Substitutions in a nanobody directed at a cyanobacterial DUF4864 protein

Target, a DUF4864 domain-containing protein from Cyanobacteriota (possibly a single domain of it): MEINDSDTIAIRAVIESQLAAFQKDDAQTAFTFASPGIQAQFPTPESFMRMVMLNYPAVYRPRSVVFEKITTIQDNITQPVLLLSPHGVPLRALYFMEQQLDDIWRINGCILVSVEAEII

Starting nanobody (VHH): EVQLLESGGGLVQPGGSLRLSCAASGFTFGEYQMYWVRQAPGKGPEWVSTIIAFNNRGYYADSVKGRFTISRDNSKNTLYLQMNSLRAEDTAVYYCAKPPEDEYDGLTLYRGQGTLVTVSS

Backbone model:
């Protein structure tokens, strides 16, 4: 699977838009950036946002955000992002990205790992 | 209070298998994604695997993909890691971990004391 410069820009834009929606507590908008598979798991955008608040506090309220080079994990196009948690702890979010049939990118998963951890 | 107690480590020959368990208490286990992280002697911590709370999907580091399987039993508040085809480079202390319940406590992940896995002939 190949990722070109326009894909890189599109993937970054999707993640930035969802982060901005979390900052506004706009659950409906934040939910639109999730893949159909994730959307099917939540009866409402508010239930999705509760899951993010419980499992991804650094994504919900990052103090800073730095995009790293796109990679592949388990055949998933993965956008690593360095975050500072609300308490100033550095974390790496691994965003697993999914391209839709209309070429739009959606977030298909996210895990938080420590910055010291080896990804590969 | 949150407690995570890992068990199941030991000495095993290359190619062997072990099943790690993590007994969890003090939080609503089924609401949280859970992690396995390992730390080899003299190295920093390494993410191994994560299981997602809402769909039980497992994600794995490339170094363990196809050999390790993460699972959970919410009725027993227990997280598992089935490790097959073990290699010397899998030697490490293995920790289970969870996201913090209070985002303001300064912790990114809570982890237990770990269980040692040694892969040696």
């Amino acid at each position: 699977m190949e990722i070109n410069d326009s894909d890189t820009i599109a993937i970054r834009a999707v993640i930035e838009s969802q982060l901005a929606a979390f900052q506004k507590d706009d659950a409906q908008t934040a939910f639109t950036f999730a893949s159909p598979g994730i959307q099917a798991q939540f009866p409402t955008p508010e239930s999705f946002m509760r899951m993010v608040m419980l499992n991804y506090p650094a994504v919900y309220r990052p103090r800073s955000v730095v995009f790293e080079k796109i990679t592949t994990i388990q055949d998933n196009i993965t956008q690593p992002v360095l975050l500072l948690s609300p308490h100033g702890v550095p974390l790496r979010a691994l965003y697993f990205m999914e391209q839709q049939l209309d070429d739009i990118w959606r977030i298909n998963g996210c895990i938080l790992v420590s910055v010291e951890a080896e990804i590969i | 209070e949150v407690q995570l107690l890992e068990s199941g480590g030991g000495l095993v020959q290359p190619g062997g298998s072990l099943r790690l368990s993590c007994a969890a208490s003090g939080f609503t286990f089924g609401e949280y994604q859970m992690y396995w992280v390992r730390q080899a002697p003299g190295k920093g911590p390494e993410w191994v695997s994560t299981i997602i709370a809402f769909n039980n999907r497992g994600y794995y580091a490339d170094s363990v993909k196809g050999r390790f399987t993460i699972s959970r039993d919410n009725s027993k508040n227990t997280l598992y890691l089935q490790m097959n085809s073990l290699r010397a480079e899998d030697t490490a202390v293995y920790y289970c971990a969870k996201p913090p319940e209070d985002e303001y406590d300064g912790l990114t992940l809570y982890r237990g004391q770990g269980t040692l896995v040694t892969v040696s002939s």

The site spans helices and strands of the target, with residues numbered sequentially along each chain. On the helical side, binder E31 forms a salt bridge with target R50, binder Q33 meets target N55 and the adjoining loop residue Y56, and binder F54 lies among target I38, Q41, F42 and M51. The strands present a largely hydrophobic surface, where binder W47 and T50 contact target I111, binder Y59 contacts target F96, and binder T108 contacts target L91. CDR3 also reaches the target loop carrying H87.

Structures and effects alike are computed rather than measured, each effect coming from a comparison of predicted interfaces. Every candidate carries one binder substitution and is compared with the design it is made from, the best so far, called the incumbent.

1. Q33->N, in CDR1, is predicted to stabilize the complex greatly. Both residues hydrogen-bond to target Y56 and lie against target N55, with a backbone hydrogen bond there too. The shorter asparagine gives up packing against Y56. Elsewhere, binder Y59 gains contact with target I111, and binder Y35 loses its hydrogen bond to the backbone of target L112. The shorter amide may let the surfaces seat better, although the contacts do not fully explain so large a gain. This candidate becomes the incumbent.

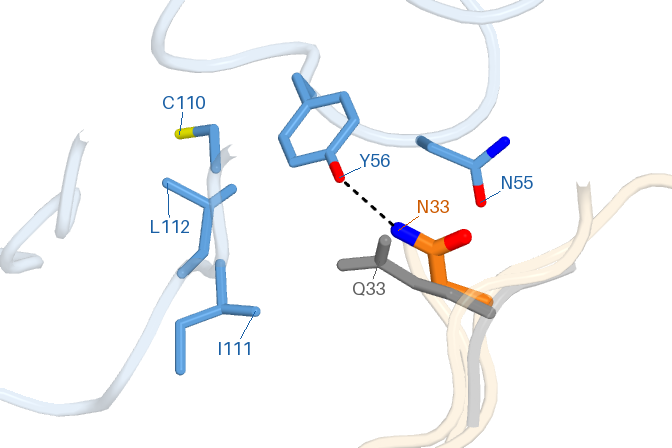
Q33->N, with the old side chain in gray, the new one in orange, and target N55, Y56, C110, I111 and L112 in blue. Here and below, any dashes link polar atoms that lie close in one sampled model; the discussion ignores those that don't recur across predictions.

2. E103->N, in CDR3, leaves predicted affinity about the same. The backbone hydrogen bond to target H87 persists, while contact with target P57 disappears and the binder shifts its position. Neither that contact nor the negative charge appears essential. The incumbent keeps E103.

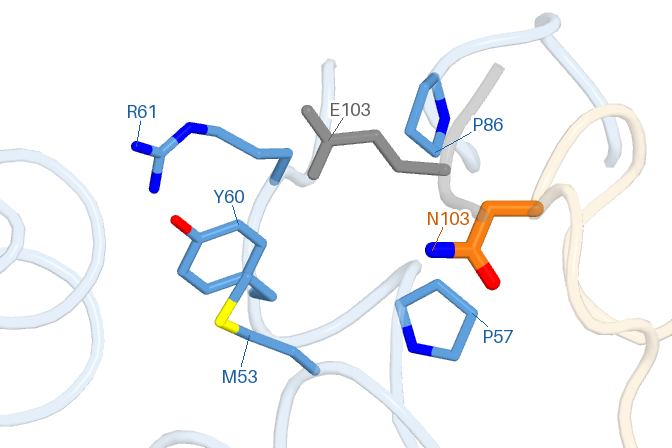
E103->N, shown with target M53, P57, Y60, R61 and P86.

3. N33->P is predicted to destabilize the complex severely. Asparagine bonds to target N55 and Y56, whereas the proline candidate cannot be placed reliably on the target, so its contacts are unknown. Proline lacks both a backbone NH and a polar side chain, which probably makes it a poor partner for these residues. N33 stays.

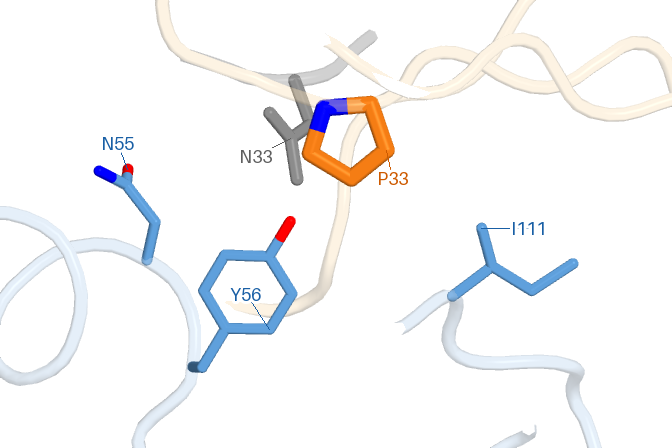
N33->P beside target N55, Y56 and I111.

4. With Y59->L, in CDR2, predicted affinity is much lower. Tyrosine spans target F96 and I111, but leucine reaches only F96. Contacts gained by binder Y35, R57 and Y60, with target L112, N76 and Q74 respectively, do not compensate. The broad ring seems to cover this strand surface better than a smaller aliphatic group, and Y59 is retained.

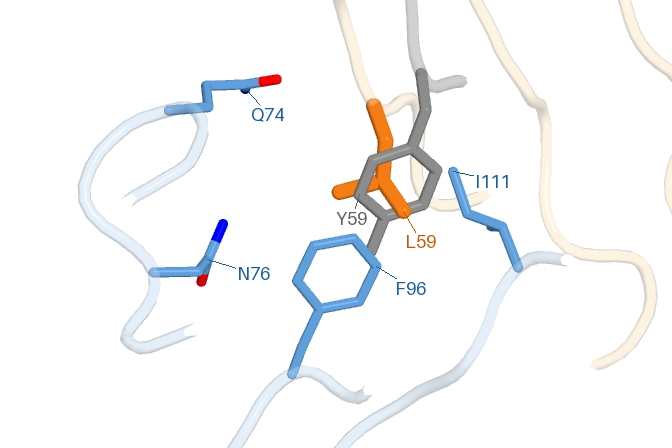
Y59->L with target Q74, N76, F96 and I111.

5. N33->K is predicted to weaken binding sharply. No dependable arrangement of the complex emerges to set against the asparagine contacts with target N55 and Y56. Lysine is long, charged and unable to accept a hydrogen bond through its side chain, any of which could matter here. The incumbent is unchanged.

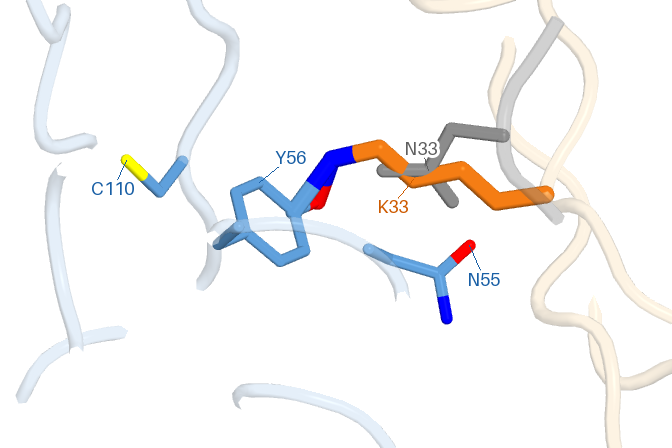
N33->K near target N55, Y56 and C110.

6. Y35->I, in CDR1, has little effect on the predicted stability of the complex. In the incumbent the tyrosine only grazes target L112, and isoleucine makes no consistent contact with the target. There is apparently little to lose here in this background. Y35 remains.

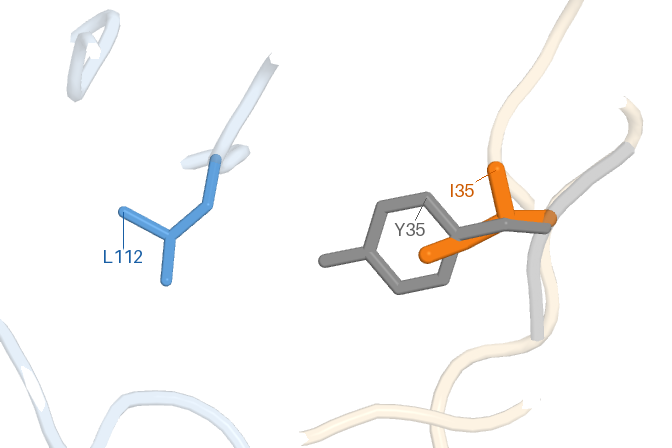
Y35->I next to target L112.

7. Y32->G, in CDR1, is predicted to destabilize the complex greatly. The tyrosine rests against target L54 on the helical side, and with glycine the binder's placement becomes uncertain. Removing the ring may both uncover the leucine and loosen the loop that presents binder N33, though this candidate cannot separate the two effects. Y32 is kept.

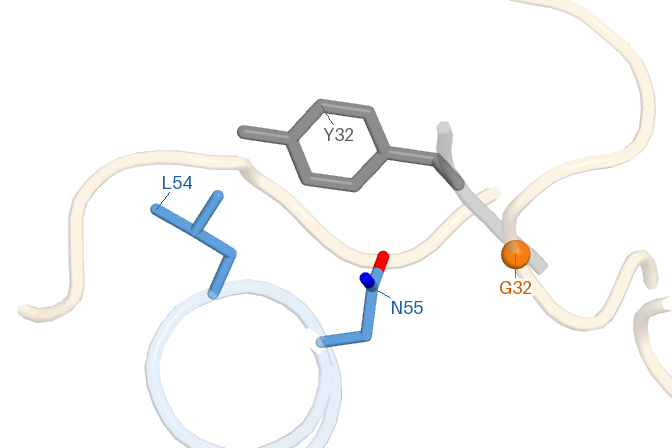
Y32->G with target L54 and N55.

8. For E103->T, predicted affinity is essentially unchanged. Glutamate contacts target P57 and has a backbone hydrogen bond to target H87, while threonine merely brushes H87. Together with the asparagine candidate, this suggests that both interactions are dispensable. The substitution is not carried forward.

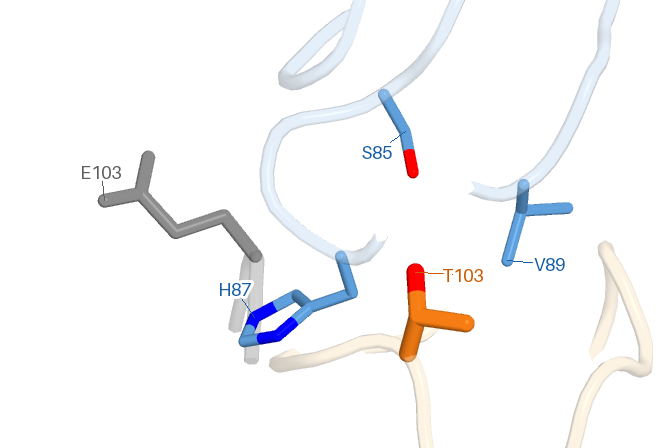
E103->T, with the old binder overlaid on the new pose, near target S85, H87 and V89.

9. D105->S, in CDR3, is predicted neither to strengthen nor to weaken binding appreciably. Aspartate has only marginal contact with target H87, and serine has no persistent partner on the target. The position seems peripheral to the interface, and the incumbent keeps D105.

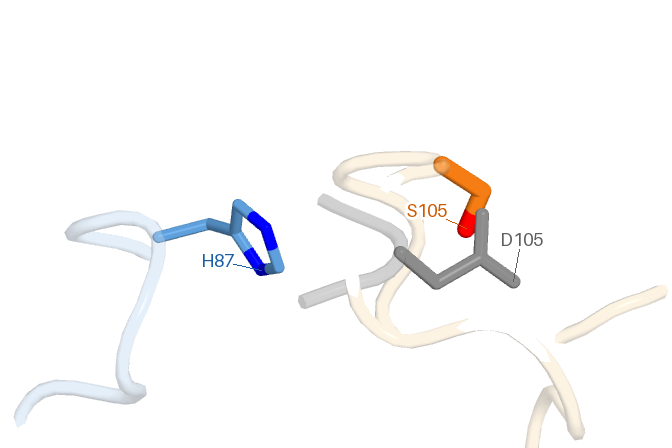
D105->S beside target H87.

10. T108->L, in CDR3, leaves the complex about as stable as before in the prediction. Either side chain lies against target L91. Leucine is larger and more hydrophobic but finds no further partner, which may be why it brings no benefit. T108 stays.

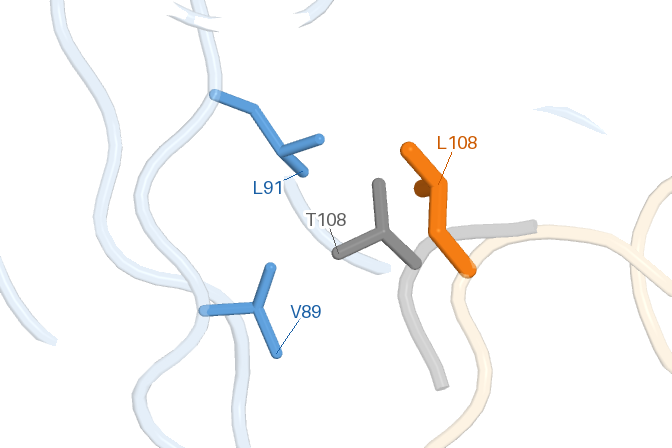
T108->L with target V89 and L91.

11. With N33->W, predicted affinity is far lower. The well-defined asparagine contacts with target N55 and Y56 give way to a complex that cannot be modelled with confidence. The indole is probably too bulky. Since glutamine, proline and lysine also fall well short of asparagine, the position appears to need both small size and suitable hydrogen-bonding groups. N33 is retained.

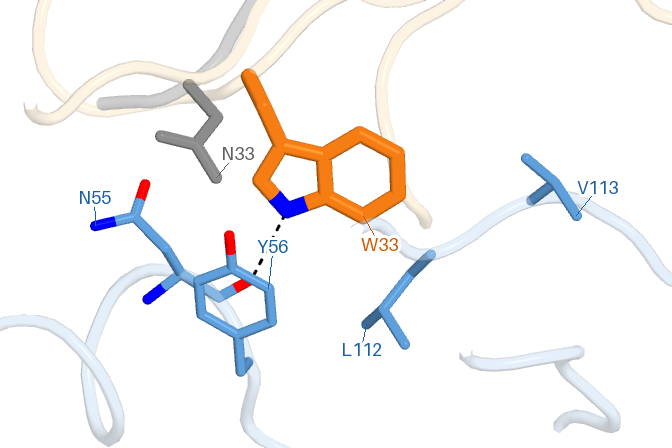
N33->W among target N55, Y56, L112 and V113.

12. I52->Y, in CDR2, is predicted to weaken binding greatly. Isoleucine sits lightly against target Y56, C110 and I111. Tyrosine presses against target G109, C110 and I111 and hydrogen-bonds to the C110 backbone. Binder Y35 and W47 also gain contacts, but binder F54 loses target M51. The larger ring may wedge CDR2 away from its fit on the helical side, so added contacts need not mean a better interface. I52 remains.

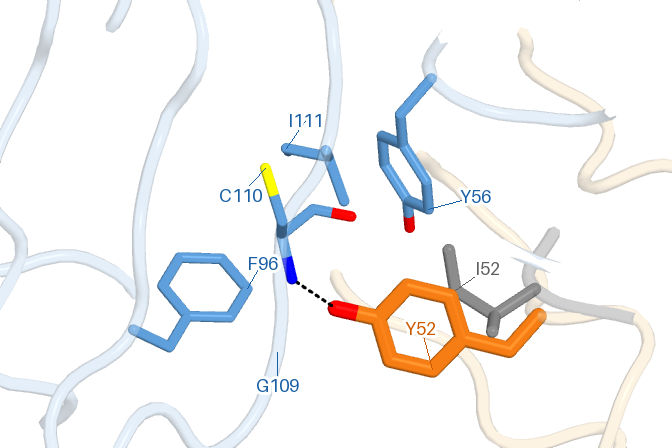
I52->Y with target Y56, F96, G109, C110 and I111.

13. Y59->N is predicted to destabilize the complex by a wide margin. Asparagine keeps contact with target I111 but loses target F96, the binder shifts, and binder T108 parts from target L91. Leucine and asparagine thus each preserve a different part of the tyrosine's footprint, suggesting that the side chain must cover F96 and I111 together. The incumbent stands.

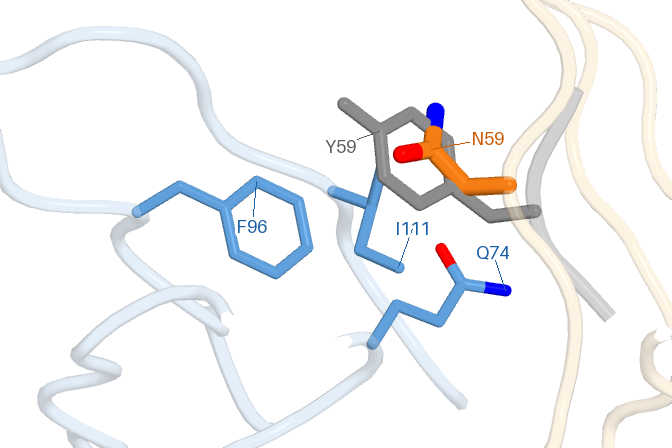
Y59->N near target Q74, F96 and I111.

14. T50->I, in CDR2, is predicted to strengthen binding. In the incumbent, threonine scarcely reaches target I111, whereas isoleucine packs against it. Exchanging a hydroxyl for a larger nonpolar group plausibly suits this hydrophobic strand. Binder Y35 also regains its hydrogen bond to the backbone of target L112, but that bond appears in much poorer candidates too and is a less likely explanation. The candidate with I50 becomes the incumbent.

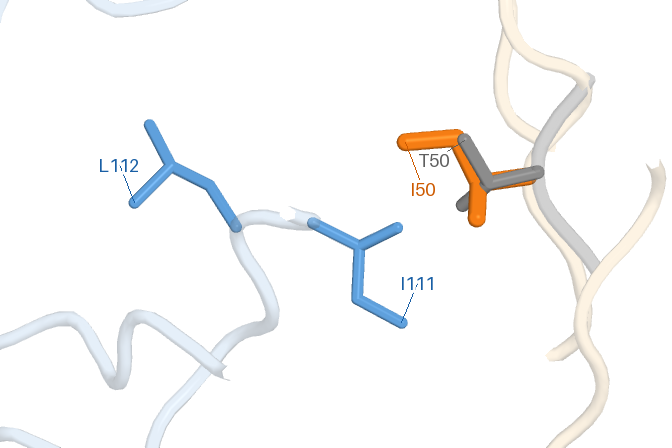
T50->I beside target I111 and L112.

15. With F54->Y, in CDR2, predicted affinity is higher. Tyrosine occupies the same patch as phenylalanine, formed by target I38, Q41, F42 and M51, while binder Y104 loses its packing against target H87. No new hydrogen bond appears, and the contacts do not explain the gain. Y54 is carried forward in the new incumbent.

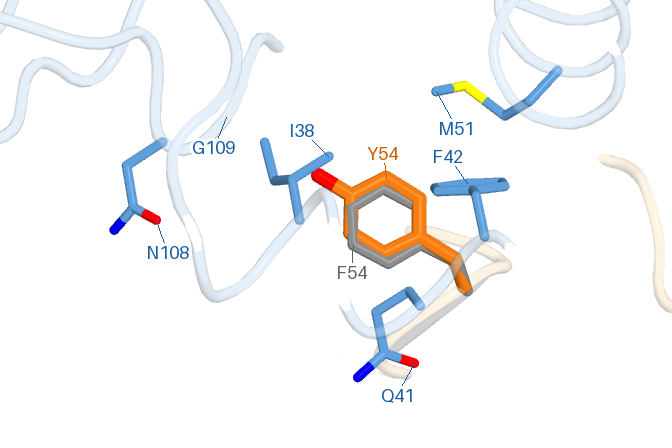
F54->Y among target I38, Q41, F42, M51, N108 and G109.

16. Y54->R is predicted to weaken binding severely. Arginine still contacts target I38 and Q41, and adds hydrogen bonds to Q41 and the backbone of target N108. However, it loses target F42 and M51, the binder moves, and binder T108 leaves target L91. Polar bonds seem a poor exchange for an aromatic ring against these nonpolar side chains. Y54 is kept.

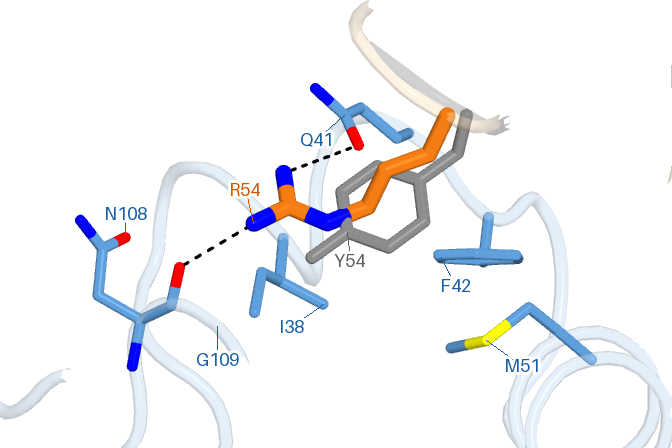
Y54->R with target I38, Q41, F42, M51, N108 and G109.

17. P99->W, in CDR3, makes no clear difference to predicted affinity. Proline contacts only target N55. Tryptophan keeps that contact, hydrogen-bonds to the N55 backbone and extends to target P57, L91 and L112. Meanwhile, binder E103 loses target P57 and binder T108 loses target L91, so the indole may largely be taking over surface that its neighbors already covered. The incumbent keeps P99.

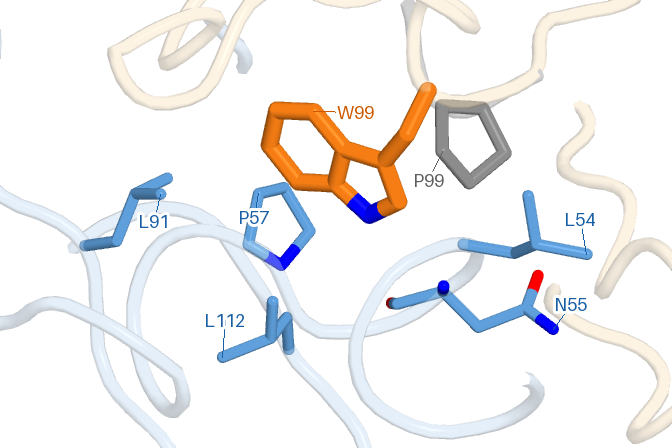
P99->W near target L54, N55, P57, L91 and L112.

The best design overall is Q33->N/T50->I/F54->Y. Its interface is modelled with confidence, and its predicted affinity is far higher than that of the starting nanobody.

Final sequence: EVQLLESGGGLVQPGGSLRLSCAASGFTFGEYNMYWVRQAPGKGPEWVSIIIAYNNRGYYADSVKGRFTISRDNSKNTLYLQMNSLRAEDTAVYYCAKPPEDEYDGLTLYRGQGTLVTVSS

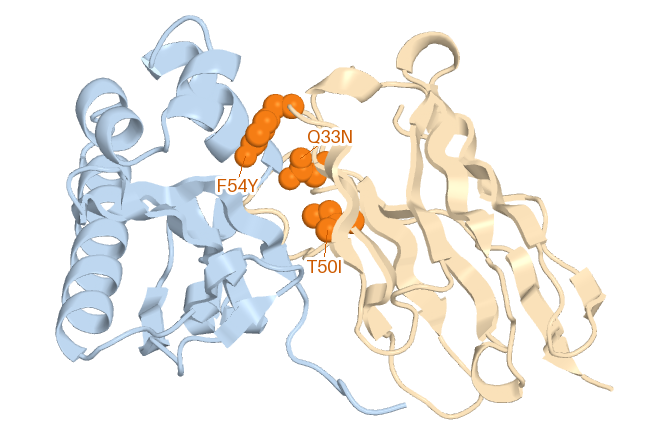
The whole final complex, with the target in pale blue, the binder in pale orange, and the side chains that differ from the start as orange spheres.

Against this target, the predictions favor an interface carried by CDR1 and CDR2. On the helical side, they favor a short amide at binder position 33 facing target N55 and Y56, with binder Y32 retained against target L54. Binder position 54 does best with an aromatic ring, tyrosine ahead of phenylalanine, that reaches target F42 and M51 as well as I38 and Q41. On the strands, they favor nonpolar cover for target I111, with isoleucine at binder positions 50 and 52 and a tyrosine at 59 that also spans target F96. Binder E31 and W47 keep their contacts in the final design, but their importance is untested.

The predictions disfavor proline or longer side chains at binder position 33, glycine at 32, a bulky ring at 52, arginine at 54 and smaller side chains at 59. The substitutions tried at binder position 35 and at CDR3 positions 99, 103, 105 and 108 make little difference. Overall, side chains sized to their patch of the target fare better in the predictions than those that add contacts or hydrogen bonds at the expense of existing hydrophobic packing.